The starting design was a 65-residue minibinder, two helices joined by a short loop, set against a largely helical surface of a major facilitator superfamily (MFS) profile domain-containing protein from Aureobasidium.

Target sequence: MPLLGLTSRSPLLRNIGAGFGIFQLTLGLGGIFLPEAMIQQVWGFQLSAVPKQTQILIEAIMQLYGTRNVALGLMILAVRKFSDSRTLGWVLMAEILVATSDGFVQERVTGGGGWQHWMFVPMAVGICMPLLGYFD

Starting binder sequence: LRRIIRGLRRIRRIIQTQIRILERFFPNHPMAQFAVEVWKIIDKLLKKILERLEELLRIIERIHQ

This is the structural model for those sequences.
Amino acid sequence: MPLLGLTSRSPLLRNIGAGFGIFQLTLGLGGIFLPEAMIQQVWGFQLSAVPKQTQILIEAIMQLYGTRNVALGLMILAVRKFSDSRTLGWVLMAEILVATSDGFVQERVTGGGGWQHWMFVPMAVGICMPLLGYFD
Amino acid sequence: LRRIIRGLRRIRRIIQTQIRILERFFPNHPMAQFAVEVWKIIDKLLKKILERLEELLRIIERIHQ
């Protein structure tokens, strides 16, 4: 029996993929324009515990990270609009890599909080596989 | 000018829908709630931009009278 008729041509799956792109873009903008808040609220680092020059460097790195998140989000959205479902699936593999790696980095550095990144990995795999055509 | 205003209104509707989804389904998720705060800031800025563009449109329509 087919898995609920979910195929690479499903508009729902393509739109959910675009939702990941929008989310990534939003976090990227947060990293660029609100780096202190993102560092402390999402990543759990206390900037008050480090010298001011180190704070400036950490914020600059967060802004560079945020720029990459904007670029990835825009690439996902561009592929959703102008390309096919298999290309969208492969670009979402990059999203899965980012979420997986971010979770491990956060666990290594802060001892917790990786779950907030990893909870999206099964969801992304679940839409990526049909988009790649495995259920056609 | 009208086309730009319509486009910005559509973007605001998308943003507001994303805010509702994240607040309903991920209320205790720190990353999702940070994204909600970013969306709220963006929506507030878009509101201001739309107010200025709508004022400009009214001025243009007065000149064409």

All structures and binding outcomes described here were predicted in silico, and none was measured.

In the binder's loop, Phe26 lay against target Met119, while His29 nestled among target Trp115, Gln116, Met119 and Phe120 and hydrogen-bonded to the Gln116 backbone. The second helix began with Pro30 on target Trp115 and Met31 among target Phe23, Leu27, Val42, Gln116 and Phe120. Binder Phe34 covered target Gly30, Leu34, Ala37, Met38 and Val42. Further along the binder, Ala35 met target Phe23, Val38 and Trp39 met target Thr26, and Ile41 met target Leu34. Each new design was made from the best so far, called the parent.

The mutation N28G was predicted to be harmless, with no gain either, and the parent stayed. This binder loop position only grazed target Trp115 as asparagine or as glycine, so the side chain appeared to contribute little.

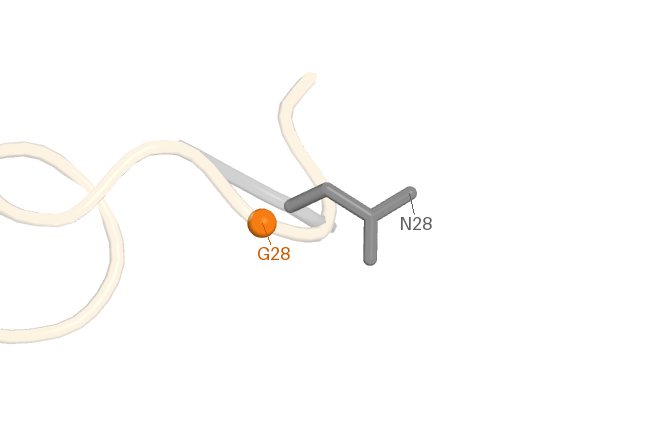
N28G, with no target residue near enough to draw; in the close-ups, old side chains are gray, new ones orange and target residues blue. Each close-up shows one of several predicted models, with close polar atoms joined by dashes; the description keeps to bonds found in a majority of the models.

A design combining F34H, A35D and I41T underperformed in silico. All three mutations put polar groups where the binder had made nonpolar contacts, including a charge beside target Phe23. That mismatch was a plausible cause, but the design could not be placed reliably, and no single mutation could be blamed.

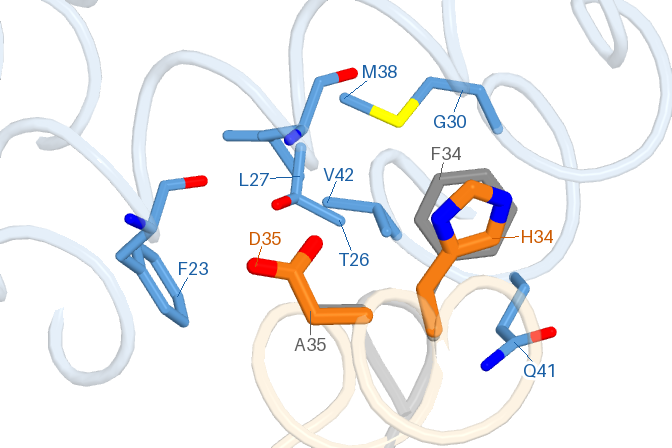
F34H and A35D, shown with target Phe23, Thr26, Leu27, Gly30, Met38, Gln41 and Val42.

With A32W, I41L and I42L, computed binding went down. In the parent, Ala32 and Ile42 had only brushed target Phe23 and Leu29, respectively, while Ile41 rested on target Leu34. The new binding arrangement was uncertain, leaving it open whether the bulky tryptophan or the reshaped aliphatic side chains fitted poorly.

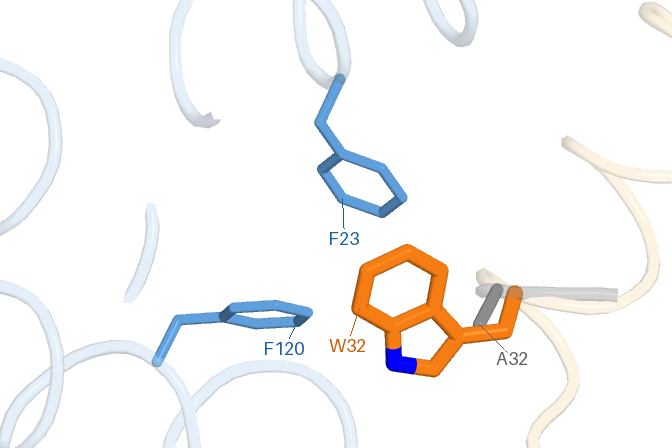
A32W beside target Phe23 and Phe120.

L22V, H29E and M31D together came out behind in the prediction. Binder Leu22 had hardly reached target Phe23, but His29 and Met31 had been closely surrounded by mostly nonpolar target residues. Stripping water from carboxylates there would probably be costly, although no dependable complex emerged to show it.

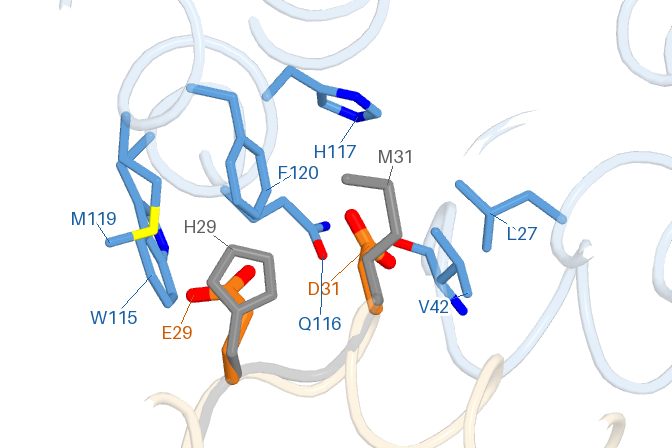
M31D and H29E, laid onto the earlier design's pose, with target Leu27, Val42, Trp115, Gln116, His117, Met119 and Phe120.

A32L alone outperformed the parent in silico. Where alanine had scarcely reached target Phe23, leucine packed against both Phe23 and Phe120, and binder Phe34 added a contact with target Leu27. The longer nonpolar side chain seemed to fill space beside the aromatic rings. This design became the parent.

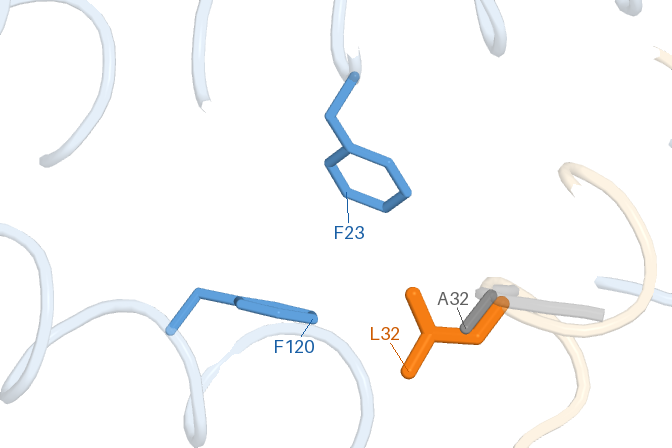
A32L with target Phe23 and Phe120.

On that parent, H29N was predicted to be harmful and was not kept. The histidine had combined a hydrogen bond to the target Gln116 backbone with packing on nearby Trp115, Met119 and Phe120. The smaller asparagine may have held the loop less well in this particular background, but its contacts could not be assigned with confidence.

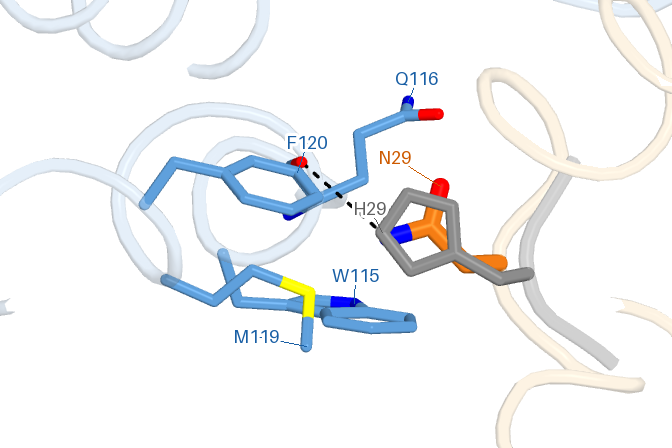
H29N among target Trp115, Gln116, Met119 and Phe120.

Computed binding went down sharply with M31F, E37A and I41M. Binder Glu37 had made no lasting contact and Ile41 had touched target Leu34, whereas Met31 had occupied a pocket lined by target Phe23, Leu27, Val42, Gln116, His117 and Phe120. A rigid ring might not fit where flexible methionine did, though the design had no reliable pose and M31F was not tested alone.

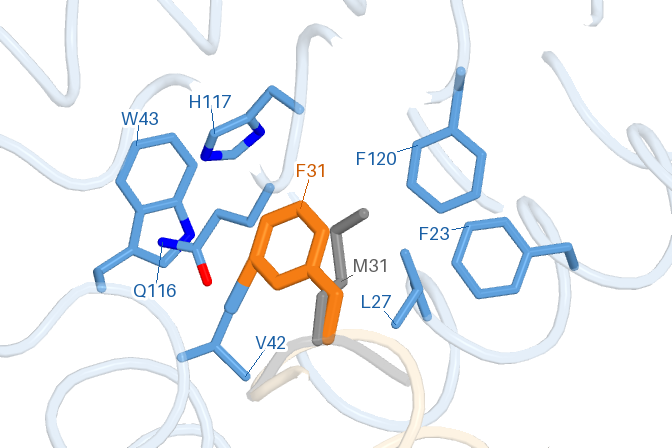
M31F with target Phe23, Leu27, Val42, Trp43, Gln116, His117 and Phe120.

The design carrying Q18E, H29N and W39A came out ahead in the prediction and became the parent. Binder Trp39 had packed against target Thr26 and hydrogen-bonded to it. Alanine nearly let go, and Glu18 took up both roles from the first helix, where glutamine had made no steady contact. Binder Asn29 kept the bond to the target Gln116 backbone but no longer reached target Phe120.

Elsewhere, binder Ile14, Phe26 and Val38 gained contacts with target Ile22, Met119 and Gly30, respectively, while binder Phe34 left target Gln41 and binder Ile41 left target Leu34. Since H29N alone had been unfavorable, the exchange of partners at target Thr26 was the likelier source of the gain.

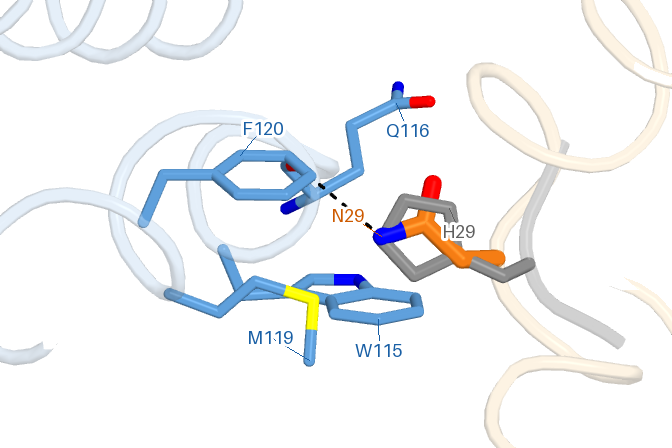
H29N, one of this design's mutations, with target Trp115, Gln116, Met119 and Phe120.

E18D, N29Y and E37D as a set underperformed by a wide margin in silico. They shortened the binder's link to target Thr26, put a large ring in the loop position facing target Trp115 and Gln116, and trimmed a residue that had only skimmed target Gln41. The first two changes looked more consequential, but no trustworthy pose was available to check.

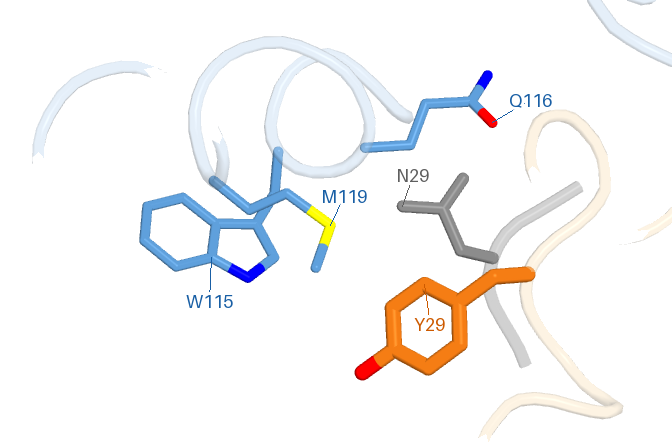
N29Y beside target Trp115, Gln116 and Met119.

I63R left computed binding about level, and the parent was retained. Neither isoleucine nor arginine made steady contact with the target from this position near the binder's C-terminus.

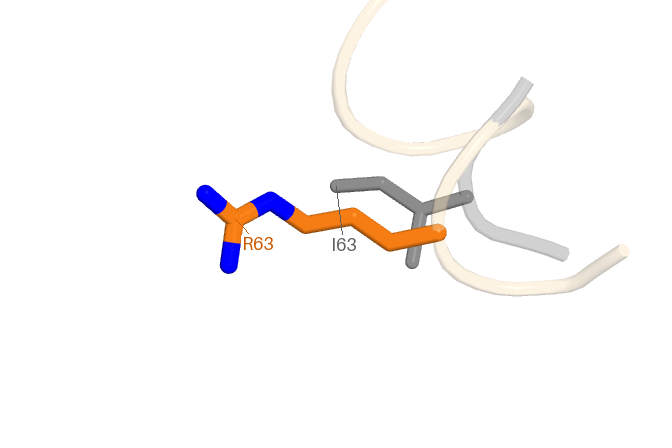
I63R, with no target residue close enough to be drawn.

The combination of E18D, M31F and F34Y was predicted to be very harmful. Besides shortening the partner of target Thr26, it placed a ring in the methionine's pocket and added a hydroxyl to the side chain covering target Gly30, Leu34 and Met38. Lost reach, crowding or a buried polar group could each have contributed; the modelled complex was too uncertain to separate them.

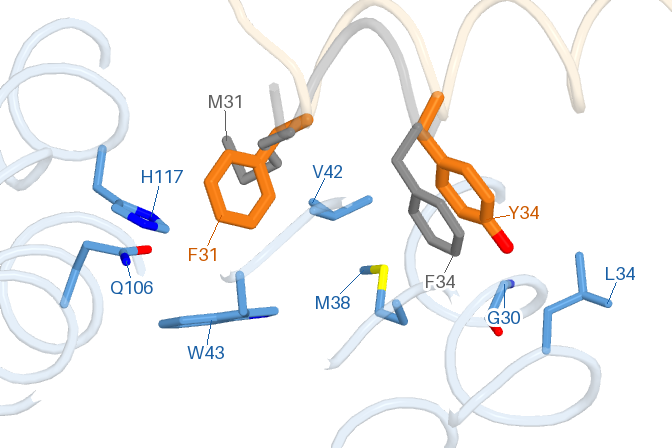
F34Y and M31F with target Gly30, Leu34, Met38, Val42, Trp43, Gln106 and His117.

A design with N28Y, M31Q and A35N came out even in the prediction and was not carried forward. Binder Tyr28 stayed at the fringe of target Trp115. Binder Gln31 packed less widely than methionine, keeping target Leu27 and Val42, but added a hydrogen bond to target His117, and binder Asn35 bonded to the backbone of target Phe23 and Leu27. Target Phe23 lost binder Leu32 and gained binder Glu18 and Leu22. The new bonds may have roughly offset the lost packing.

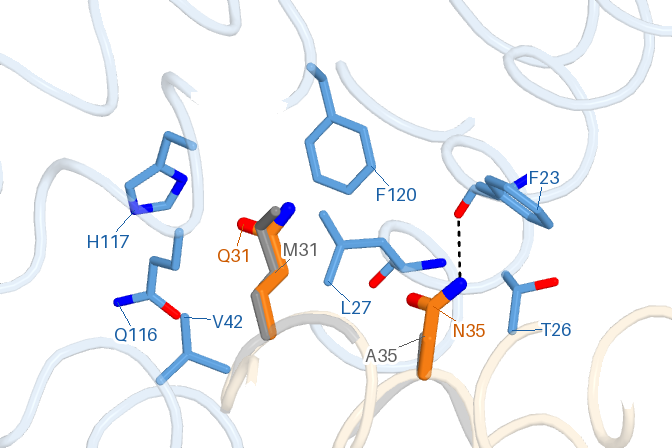
M31Q and A35N with target Phe23, Thr26, Leu27, Val42, Gln116, His117 and Phe120.

E18D by itself sent computed binding down. Aspartate made no steady contact where glutamate had packed against and hydrogen-bonded to target Thr26, and binder Ile14 came away from target Ile22. The charge was unchanged, so the missing methylene pointed to reach as the requirement. This may also have been part of the cost in both earlier designs containing E18D.

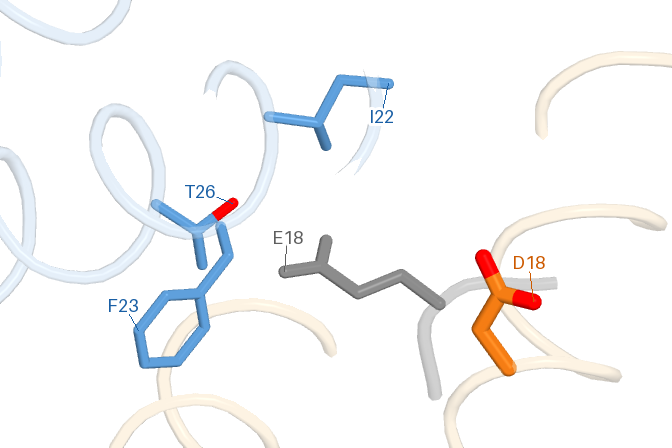
E18D near target Ile22, Phe23 and Thr26.

With M31Q, L32A and I63R, computed binding went up greatly, and this design became the parent. Binder Gln31 hydrogen-bonded to target His117, kept the backbone bond to target Gln116, and packed on target Phe23, Leu27 and Val42. Back at alanine, binder position 32 only grazed Phe23. Binder Leu22, Phe26 and Ala35 gained target Phe23, Phe120 and Leu27, respectively, although binder Phe34 lost Leu27.

Binder Arg63 remained out of contact and had been neutral alone, which suggested that the other two mutations mattered more. Leucine at 32 had helped beside methionine, but beside glutamine the smaller alanine may have let the binder settle better. No design isolated that effect.

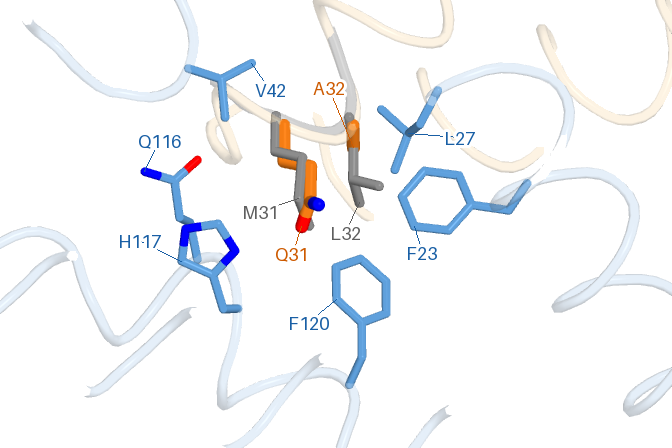
M31Q and L32A with target Phe23, Leu27, Val42, Gln116, His117 and Phe120.

L22E, N28D and A35G jointly fell behind the new parent in the prediction. Binder Glu22 still lay on target Phe23, but brought a charge to a nonpolar ring, and binder Asp28 lost a marginal contact with target Trp115. Glycine gave up the alanine's packing on target Phe23 and Leu27 and may also have loosened the helix. Their separate shares were unknown.

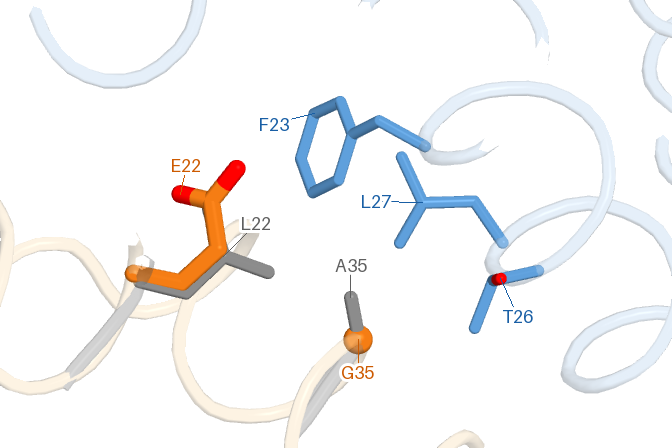
A35G and L22E with target Phe23, Thr26 and Leu27.

The single mutation E18T underperformed in silico. Threonine lost the glutamate's hydrogen bond and packing with target Thr26 and only brushed target Ile22. Like aspartate, it could form hydrogen bonds but was apparently too short to span the gap.

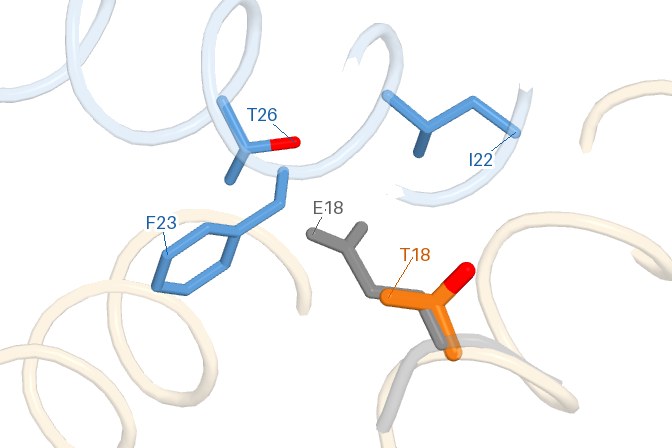
E18T with target Ile22, Phe23 and Thr26.

A design bearing P30V, F34Q and A39Q came out far behind in the prediction. Binder Val30 traded the proline's contact with target Trp115 for target Val42, and binder Gln34 held only Met38 and Val42 of the target patch that phenylalanine had covered. Binder Gln39 hydrogen-bonded to target Thr26, while binder Glu18 lost that residue and binder Ile14 lost target Ile22. New hydrogen bonds from binder positions 29 and 30 to target Gln116 evidently did not make up for the lost packing and first-helix contacts.

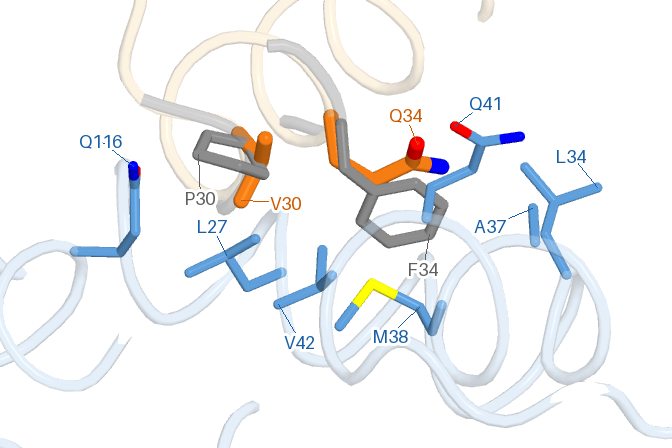
F34Q and P30V with target Leu27, Leu34, Ala37, Met38, Gln41, Val42 and Gln116.

V38Y was predicted to be strongly harmful. Valine had sat on target Thr26 and Gly30, whereas tyrosine left Thr26 and spread over target Leu29, Gly30, Phe33 and Leu34. The wider contact did not explain the loss. One possibility was that a compact side chain let the helices approach closely at the target's glycine.

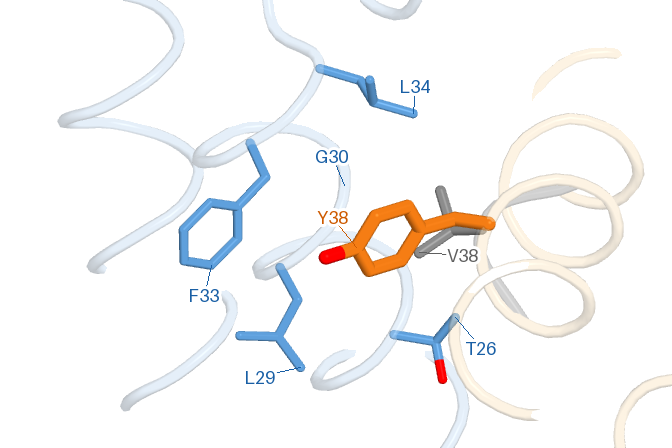
V38Y with target Thr26, Leu29, Gly30, Phe33 and Leu34.

The best design overall was the one produced by M31Q, L32A and I63R. It differed from the start by Q18E, H29N, M31Q, W39A and I63R, far outperformed it in silico, and had a confidently predicted interface.

Final binder sequence: LRRIIRGLRRIRRIIQTEIRILERFFPNNPQAQFAVEVAKIIDKLLKKILERLEELLRIIERRHQ

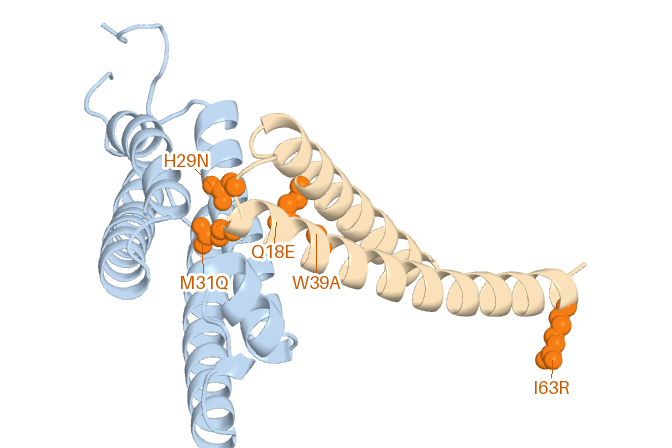
The whole final complex, with the target pale blue, the binder pale orange and side chains that differ from the start as orange spheres.

The predictions favored a mostly nonpolar interface with well-placed hydrogen bonds. On the binder's first helix, that meant glutamate at 18 reaching target Thr26, accompanied by a small alanine at 39 on the second helix, with binder Ile14 and Leu22 on target Ile22 and Phe23. Around the loop, binder Phe26 covered target Met119, Phe120 and Met123, binder Asn29 bonded to the target Gln116 backbone as histidine had, and binder Pro30 lay on target Trp115. On the second helix, the preferred arrangement was glutamine at 31 bonding to target His117, alanine beside it at 32, phenylalanine at 34 over the patch around target Met38, and compact residues at 35 and 38. Binder positions 28 and 63 tolerated change.

The clearest things to avoid, from single mutations, were shorter side chains at binder position 18 and tyrosine at 38. Combined mutations argued less directly against phenylalanine or aspartate at 31, glutamate or tyrosine at 29, more polar replacements for binder Phe34, and acidic residues at 22 or 35 facing target Phe23. Choices at binder positions 29 and 32 appeared to depend on the other mutations present, so the predictions favored judging them in combination.